The target is transcription elongation factor 1 homolog.

Target sequence: MFEMGRRKSKRKPPTKKKLTGDLDSQFTCPFCNHEKSCDVKMERTRNTGIISCTVCLEEFQTPITYLSEAVDVYSDWIDACEAANQ

Starting binder sequence: GPDLSKEEILETYDDIADEALERMKRLGKHVRTMYRFMQQHVAENRAQIERMSAAAAEEYVKKIKATLETFVMVAEAKAAKMEAAEELARQQ

Predicted complex (target, then binder):
């Protein structure tokens, strides 16, 4: 655990997870088929995963737990799309 | 130079889609919803390819291939996680 710098109005403990600025949570959009167009945000303090396509602007959010990963949000998105198609 | 015909592009697409669908099918019960979505996605994109020029279709197939690879990769992760959870439950 390490501490953040000083000028932020809401301080949170720094999370040192990946140093790559890493976009391995970027997925191919199932609607427009553009590669690496879908970003997943894991808002763990709100137990919410949010996925959105930067090209076609489709988006989805779903509840998550502390065990959830970005691929789980993508999978939930596909499940929801299929349910809506029924 | 010689250009790929629409028929040749569709044959390539069908090969790619069939392989991906078979991989998804082997993952079994945990991904049946995703498999159904993928089947529909494959069919809808095939119809779209038929409406395109051959040049546009060739590029589009590459994009769909990436989408299908993503579906399979995500499904593999889901299936593995759910199998592990079921095995743990059986041991208790």
């Amino acid at each position: 655990m390490f501490e953040m710098g000083r000028r932020k109005s809401k301080r949170k403990p720094p999370t040192k997870k990946k140093l790559t600025g890493d976009l391995d949570s970027q997925f191919t959009c199932p609607f427009c088929n553009h590669e690496k167009s879908c970003d997943v945000k894991m808002e763990r303090t709100r137990n919410t995963g949010i996925i959105s396509c930067t090209v076609c602007l489709e988006e989805f959010q779903t509840p998550i737990t502390y065990l959830s990963e970005a691929v789980d949000v993508y999978s939930d998105w596909i499940d929801a799309c299929e349910a809506a198609n029924q | 130079g010689p250009d790929l015909s629409k028929e040749e592009i569709l044959e390539t697409y069908d090969d790619i889609a069939d392989e991906a669908l078979e991989r998804m099918k082997r993952l079994g019960k945990h991904v049946r919803t995703m498999y159904r979505f993928m089947q529909q996605h494959v069919a809808e994109n095939r119809a779209q390819i038929e409406r395109m020029s051959a040049a546009a279709a060739e590029e589009y197939v590459k994009k769909i291939k990436a989408t299908l690879e993503t579906f399979v990769m995500v499904a593999e992760a889901k299936a593995a996680k759910m199998e592990a959870a079921e095995e743990l439950a059986r041991q208790q």

All structures and binding outcomes described here were computed rather than measured.

## Variant 1: N45T

N45T, in binder helix 2, ranked far worse than the starting design, which remained the baseline. N45 had only grazed target N33, yet with threonine the binder could not be placed confidently. So light a contact does not explain the loss, though threonine's β-branched side chain may have suited the helix poorly.

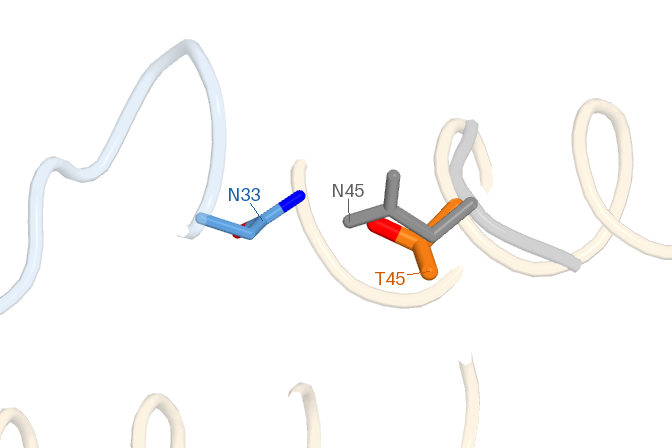
N45T beside target N33, with the old side chain in gray, the new one in orange and the target residue in blue. Each close-up shows one of several predicted models, with close polar atoms joined by dashes; the text follows the consensus of the predictions, so the two can differ.

## Variant 2: A66P

A66P, in helix 3, was predicted to be strongly deleterious. A66 had rested against target E35, and the variant had no reliable binding mode. Proline lacks the backbone NH needed for helical hydrogen bonding, so it probably distorted the helix where it met the target.

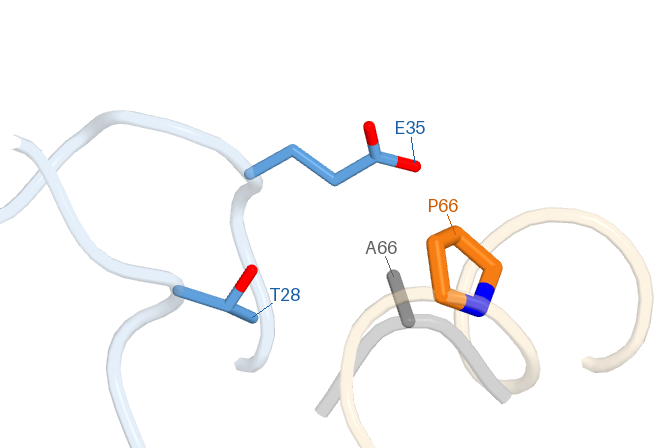
A66P with target T28 and E35.

## Variant 3: I64L/T70L/F71W

I64L/T70L/F71W, all in helix 3, was predicted to be neutral and was not kept. L64 brushed target E35 instead of N33. L70 gave up threonine's hydrogen bond to target T28 but packed against Q26, F27, T28 and Y74. W71 lost phenylalanine's contacts with target P30 and I78, while staying against Y74 and adding a hydrogen bond to it.

Elsewhere, binder T67 gained a hydrogen bond to target T28, while binder H41 and K63 lost theirs to the target's P30 backbone and H34. Gains and losses may have roughly cancelled.

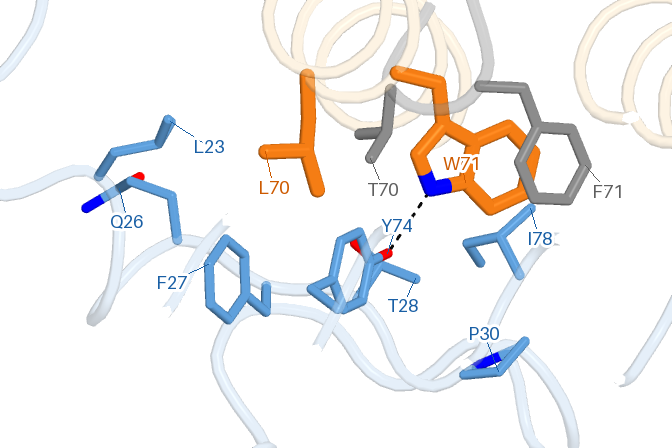
T70L and F71W among target F27, T28, P30, Y74 and I78.

## Variant 4: K62N

K62N, in helix 3, underperformed the baseline in silico. K62 had made only marginal contact with target E35, and the asparagine variant's placement was uncertain. Losing a positive charge near that glutamate could have mattered, as could asparagine's lower helix propensity.

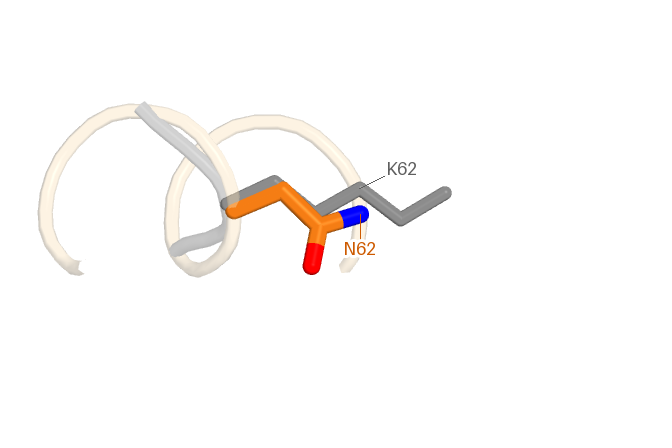
K62N, with no target residue close enough to be drawn.

## Variant 5: Q40Y/T70V/K81Y

Q40Y/T70V/K81Y ranked far worse. In the baseline, Q40 in helix 2 hydrogen-bonded to target N85, while in helix 3 T70 hydrogen-bonded to target T28 and K81 formed a salt bridge with target D72. No convincing complex emerged for the variant. Valine lacks threonine's hydroxyl and tyrosine lacks lysine's charge, so lost polar pairing is a plausible cause, but no single substitution can be blamed.

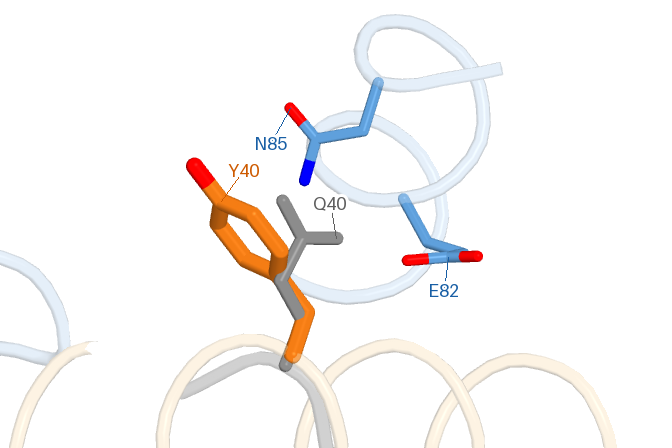
Q40Y near target E82 and N85.

## Variant 6: Q40R

Q40R was predicted to bind far better and became the baseline. Where glutamine had hydrogen-bonded to target N85, arginine packed against it and formed a salt bridge with target E82. Binder R36, already paired with that glutamate, now packed against it too, although binder F71 lost contact with target I78.

This target helix is acidic, presenting D72, D79 and E82 to the binder. Arginine probably suited it by supplying a positive charge on a side chain long enough to lie along target N85 as well.

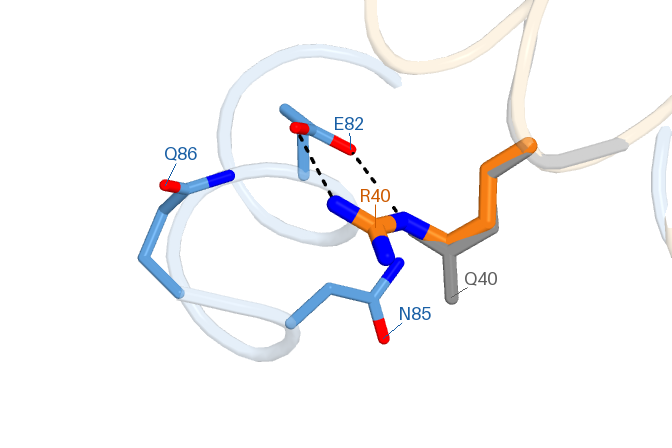
Q40R with target E82, N85 and Q86.

## Variant 7: K81A

Against the new baseline, K81A was predicted to be highly deleterious. K81 had formed a salt bridge with target D72 and a hydrogen bond to the backbone of target L67. Alanine's methyl group can do neither, and the binder no longer docked with confidence, suggesting that the lysine anchored this end of helix 3.

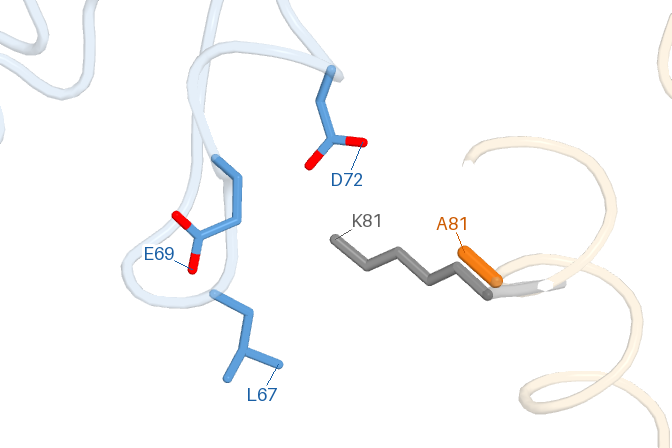
K81A with target L67, E69 and D72.

## Variant 8: F37V

F37V, in helix 2, ranked far below the baseline. The aromatic ring had lain against target P30, I78, C81 and E82, spanning a loop and a helix. With valine, the prediction gave no dependable arrangement. Valine is also hydrophobic, but was probably too short to bridge those surfaces.

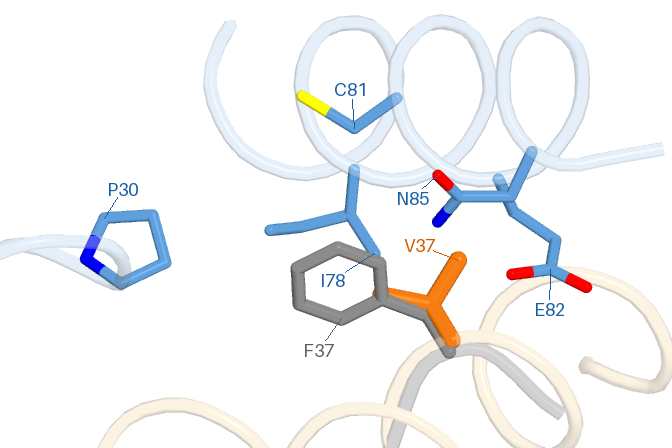
F37V facing target P30, I78, C81 and E82.

## Variant 9: Y60H/K63L/I64Q

Y60H/K63L/I64Q, in helix 3, underperformed badly in silico. All three original residues had met target N33, though Y60 and I64 did so only lightly. Afterwards L63 had no consistent partner, H60 skimmed target E35, and Q64 hydrogen-bonded to that glutamate.

The binder shifted and made some new contacts, but its M34 left target S75, its F37 left target C81, and its H41 lost the bond to the target's P30 backbone. The new interactions apparently did not repay the disturbance to helix 2.

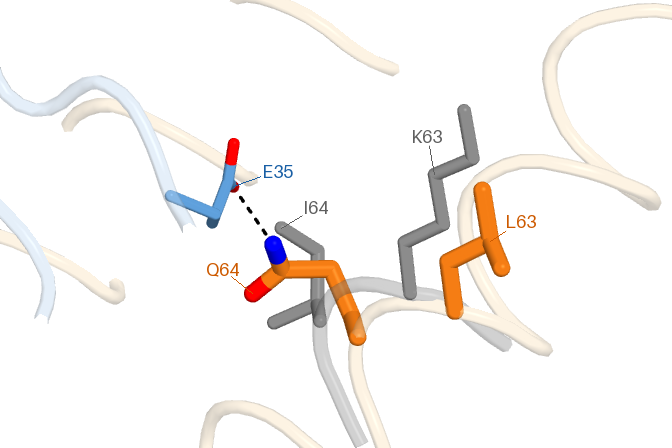
I64Q and K63L near target E35.

## Variant 10: R40K/K63L/V74L

R40K/K63L/V74L was predicted to bind far worse. R40 had engaged target E82 and N85, K63 had lain against target N33, and V74 in helix 3 had nestled among target F27, Y74 and S75. The variant's geometry was too uncertain to assign contacts. Lysine keeps arginine's charge with less reach, and leucine might crowd valine's site, but neither effect can be separated from that of K63L.

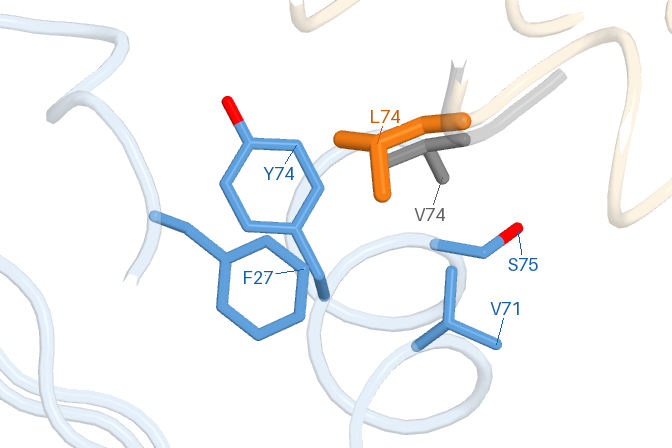
V74L among target F27, V71, Y74 and S75.

## Variant 11: D3L/K63S/A77V

D3L/K63S/A77V outperformed the baseline in silico, and all three substitutions were carried forward with Q40R. In helix 3, V77 packed against target V71, which alanine had scarcely reached, and S63 preserved lysine's contact with target N33. Binder position 3, in a loop, had no persistent target contact before or after. Binder K78 lost a hydrogen bond to target S75.

The added hydrophobic packing is an appealing explanation for the gain, but A77V was not tested alone.

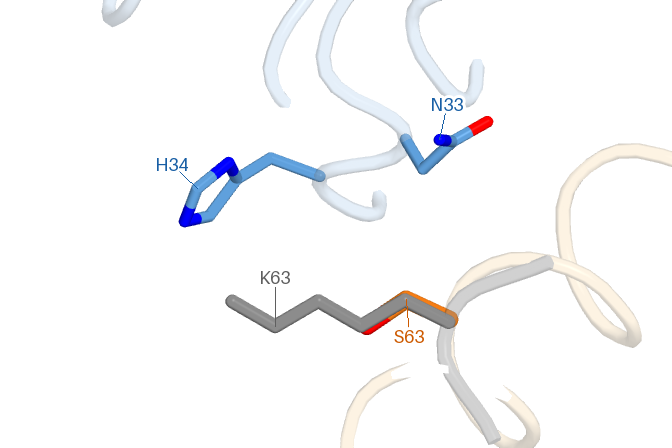
K63S beside target N33 and H34.

## Variant 12: T33K/T67Y/K81Y

T33K/T67Y/K81Y ranked far worse than the updated baseline. T33 in helix 2 had rested on target D79 and E82. In helix 3, T67 had contacted target T28 and hydrogen-bonded to N33, and K81 had paired with target E69 and D72. The binder adopted a different pose in which none of the new residues held a stable contact. Extra bulk at the threonine sites, the lost charge at position 81, or both could have been responsible.

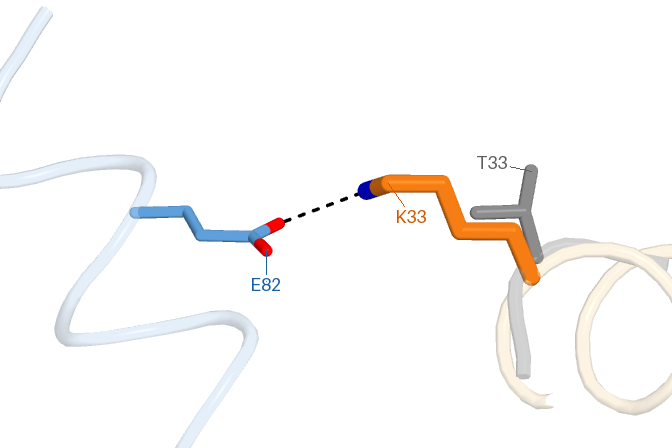
T33K with target E82.

## Variant 13: F37N/R40A/T67Q

F37N/R40A/T67Q was predicted to be severely deleterious. It removed the ring that lay between target P30 and I78, the salt bridge from R40 to target E82, and the threonine bonded to target N33. No trustworthy pose remained. This fits the earlier results at binder positions 37 and 40, but says little about T67Q itself.

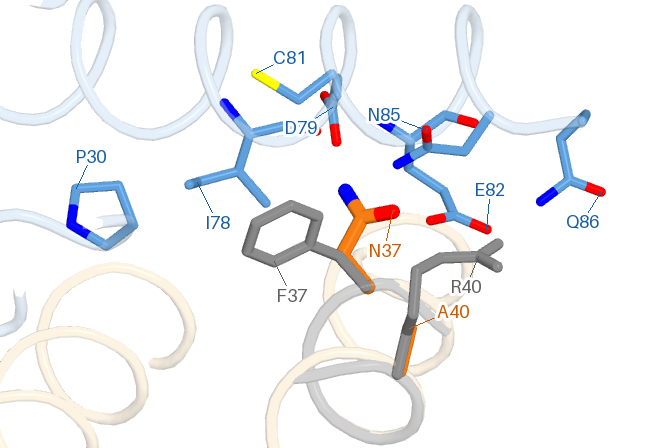
F37N and R40A with target P30, I78, C81, E82 and N85.

## Variant 14: K78S

With K78S, in helix 3, predicted binding was far worse. K78 had formed a salt bridge with target D79, whereas serine only just reached target S75. Being short and uncharged, it probably left that aspartate without a suitable partner. The same exchange had been tolerated at binder position 63, where the lysine made no salt bridge to the target.

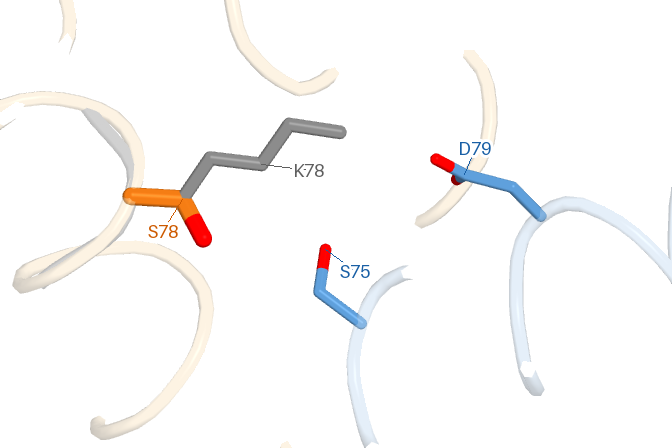
K78S near target S75 and D79.

## Variant 15: R36P/F37S/A66G

R36P/F37S/A66G fell far behind the baseline in the ranking. R36 had paired with target E82, F37 had covered the patch around target P30 and I78, and A66 had touched target E35. The variant could not be positioned reliably. Besides stripping away these side chains, the substitutions may have destabilized both helices, since proline and glycine are poor helix formers.

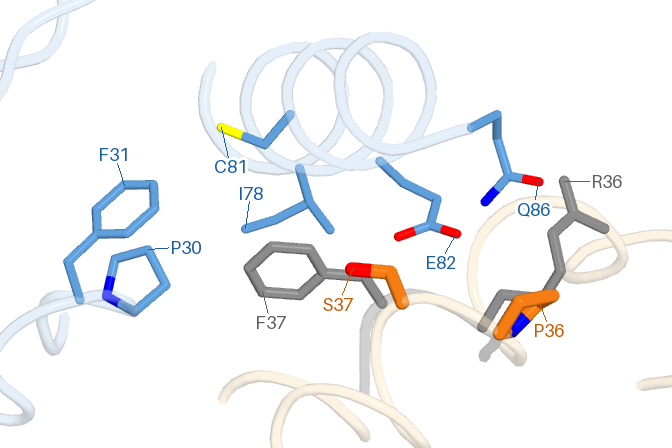
F37S and R36P with target P30, I78, C81 and E82.

## Variant 16: M34I/H41Y/Y60H

M34I/H41Y/Y60H greatly underperformed in silico. In helix 2, methionine's packing against target S75 and I78 dwindled to glancing contact with isoleucine. Y41 leaned on target N33 but lacked histidine's hydrogen bonds to that residue and the P30 backbone. H60 lost tyrosine's faint contact with target N33.

The binder shifted, and despite new hydrogen bonds elsewhere, its F37 came away from target C81 and E82. Poorer seating of helix 2 may explain the drop, though the individual contributions are unknown.

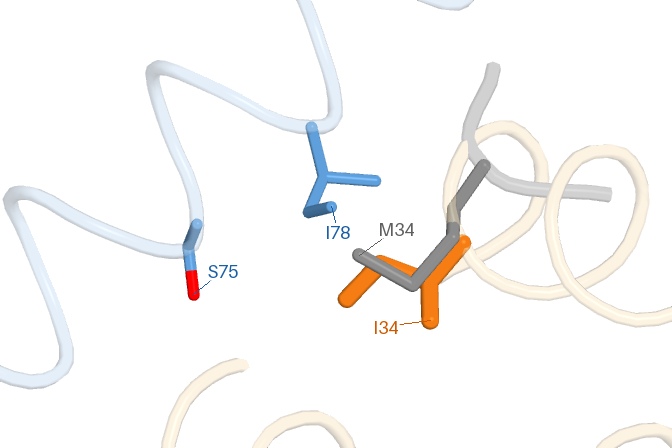
M34I beside target S75 and I78.

## The best design and what the target favors

The best design was variant 11, which carried D3L/Q40R/K63S/A77V relative to the start. It ranked far better than the starting design and had a confidently predicted interface.

Final binder sequence: GPLLSKEEILETYDDIADEALERMKRLGKHVRTMYRFMQRHVAENRAQIERMSAAAAEEYVKSIKATLETFVMVAEVKAAKMEAAEELARQQ

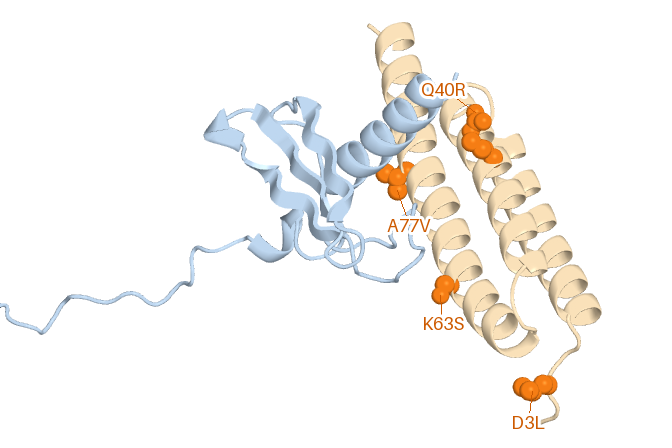
The final complex, with the target in pale blue, the binder in pale orange and the D3L/Q40R/K63S/A77V side chains as orange spheres.

The predictions favor long, positively charged side chains along the target's acidic face: binder R36 and R40 at target E82, binder K78 at target D79, and binder K81 at target E69 and D72. They also favor a large hydrophobic ring at binder position 37, bridging target P30 and the helix around I78. Single substitutions support the choices at positions 37, 40, 78 and 81.

With less direct evidence, they favor nonpolar packing from binder M34, F71, V74 and V77, and hydrogen bonds from binder H41, T67 and T70 to the target loop spanning T28 to N33. Positions 70 and 71 showed some latitude, accepting larger hydrophobic residues in combination.

The predictions disfavor shrinking binder F37, removing the salt-bridging charges, or placing proline in the interface helices. They also favor retaining binder N45 and K62, where substitutions were costly even though the original residues hardly contacted the target.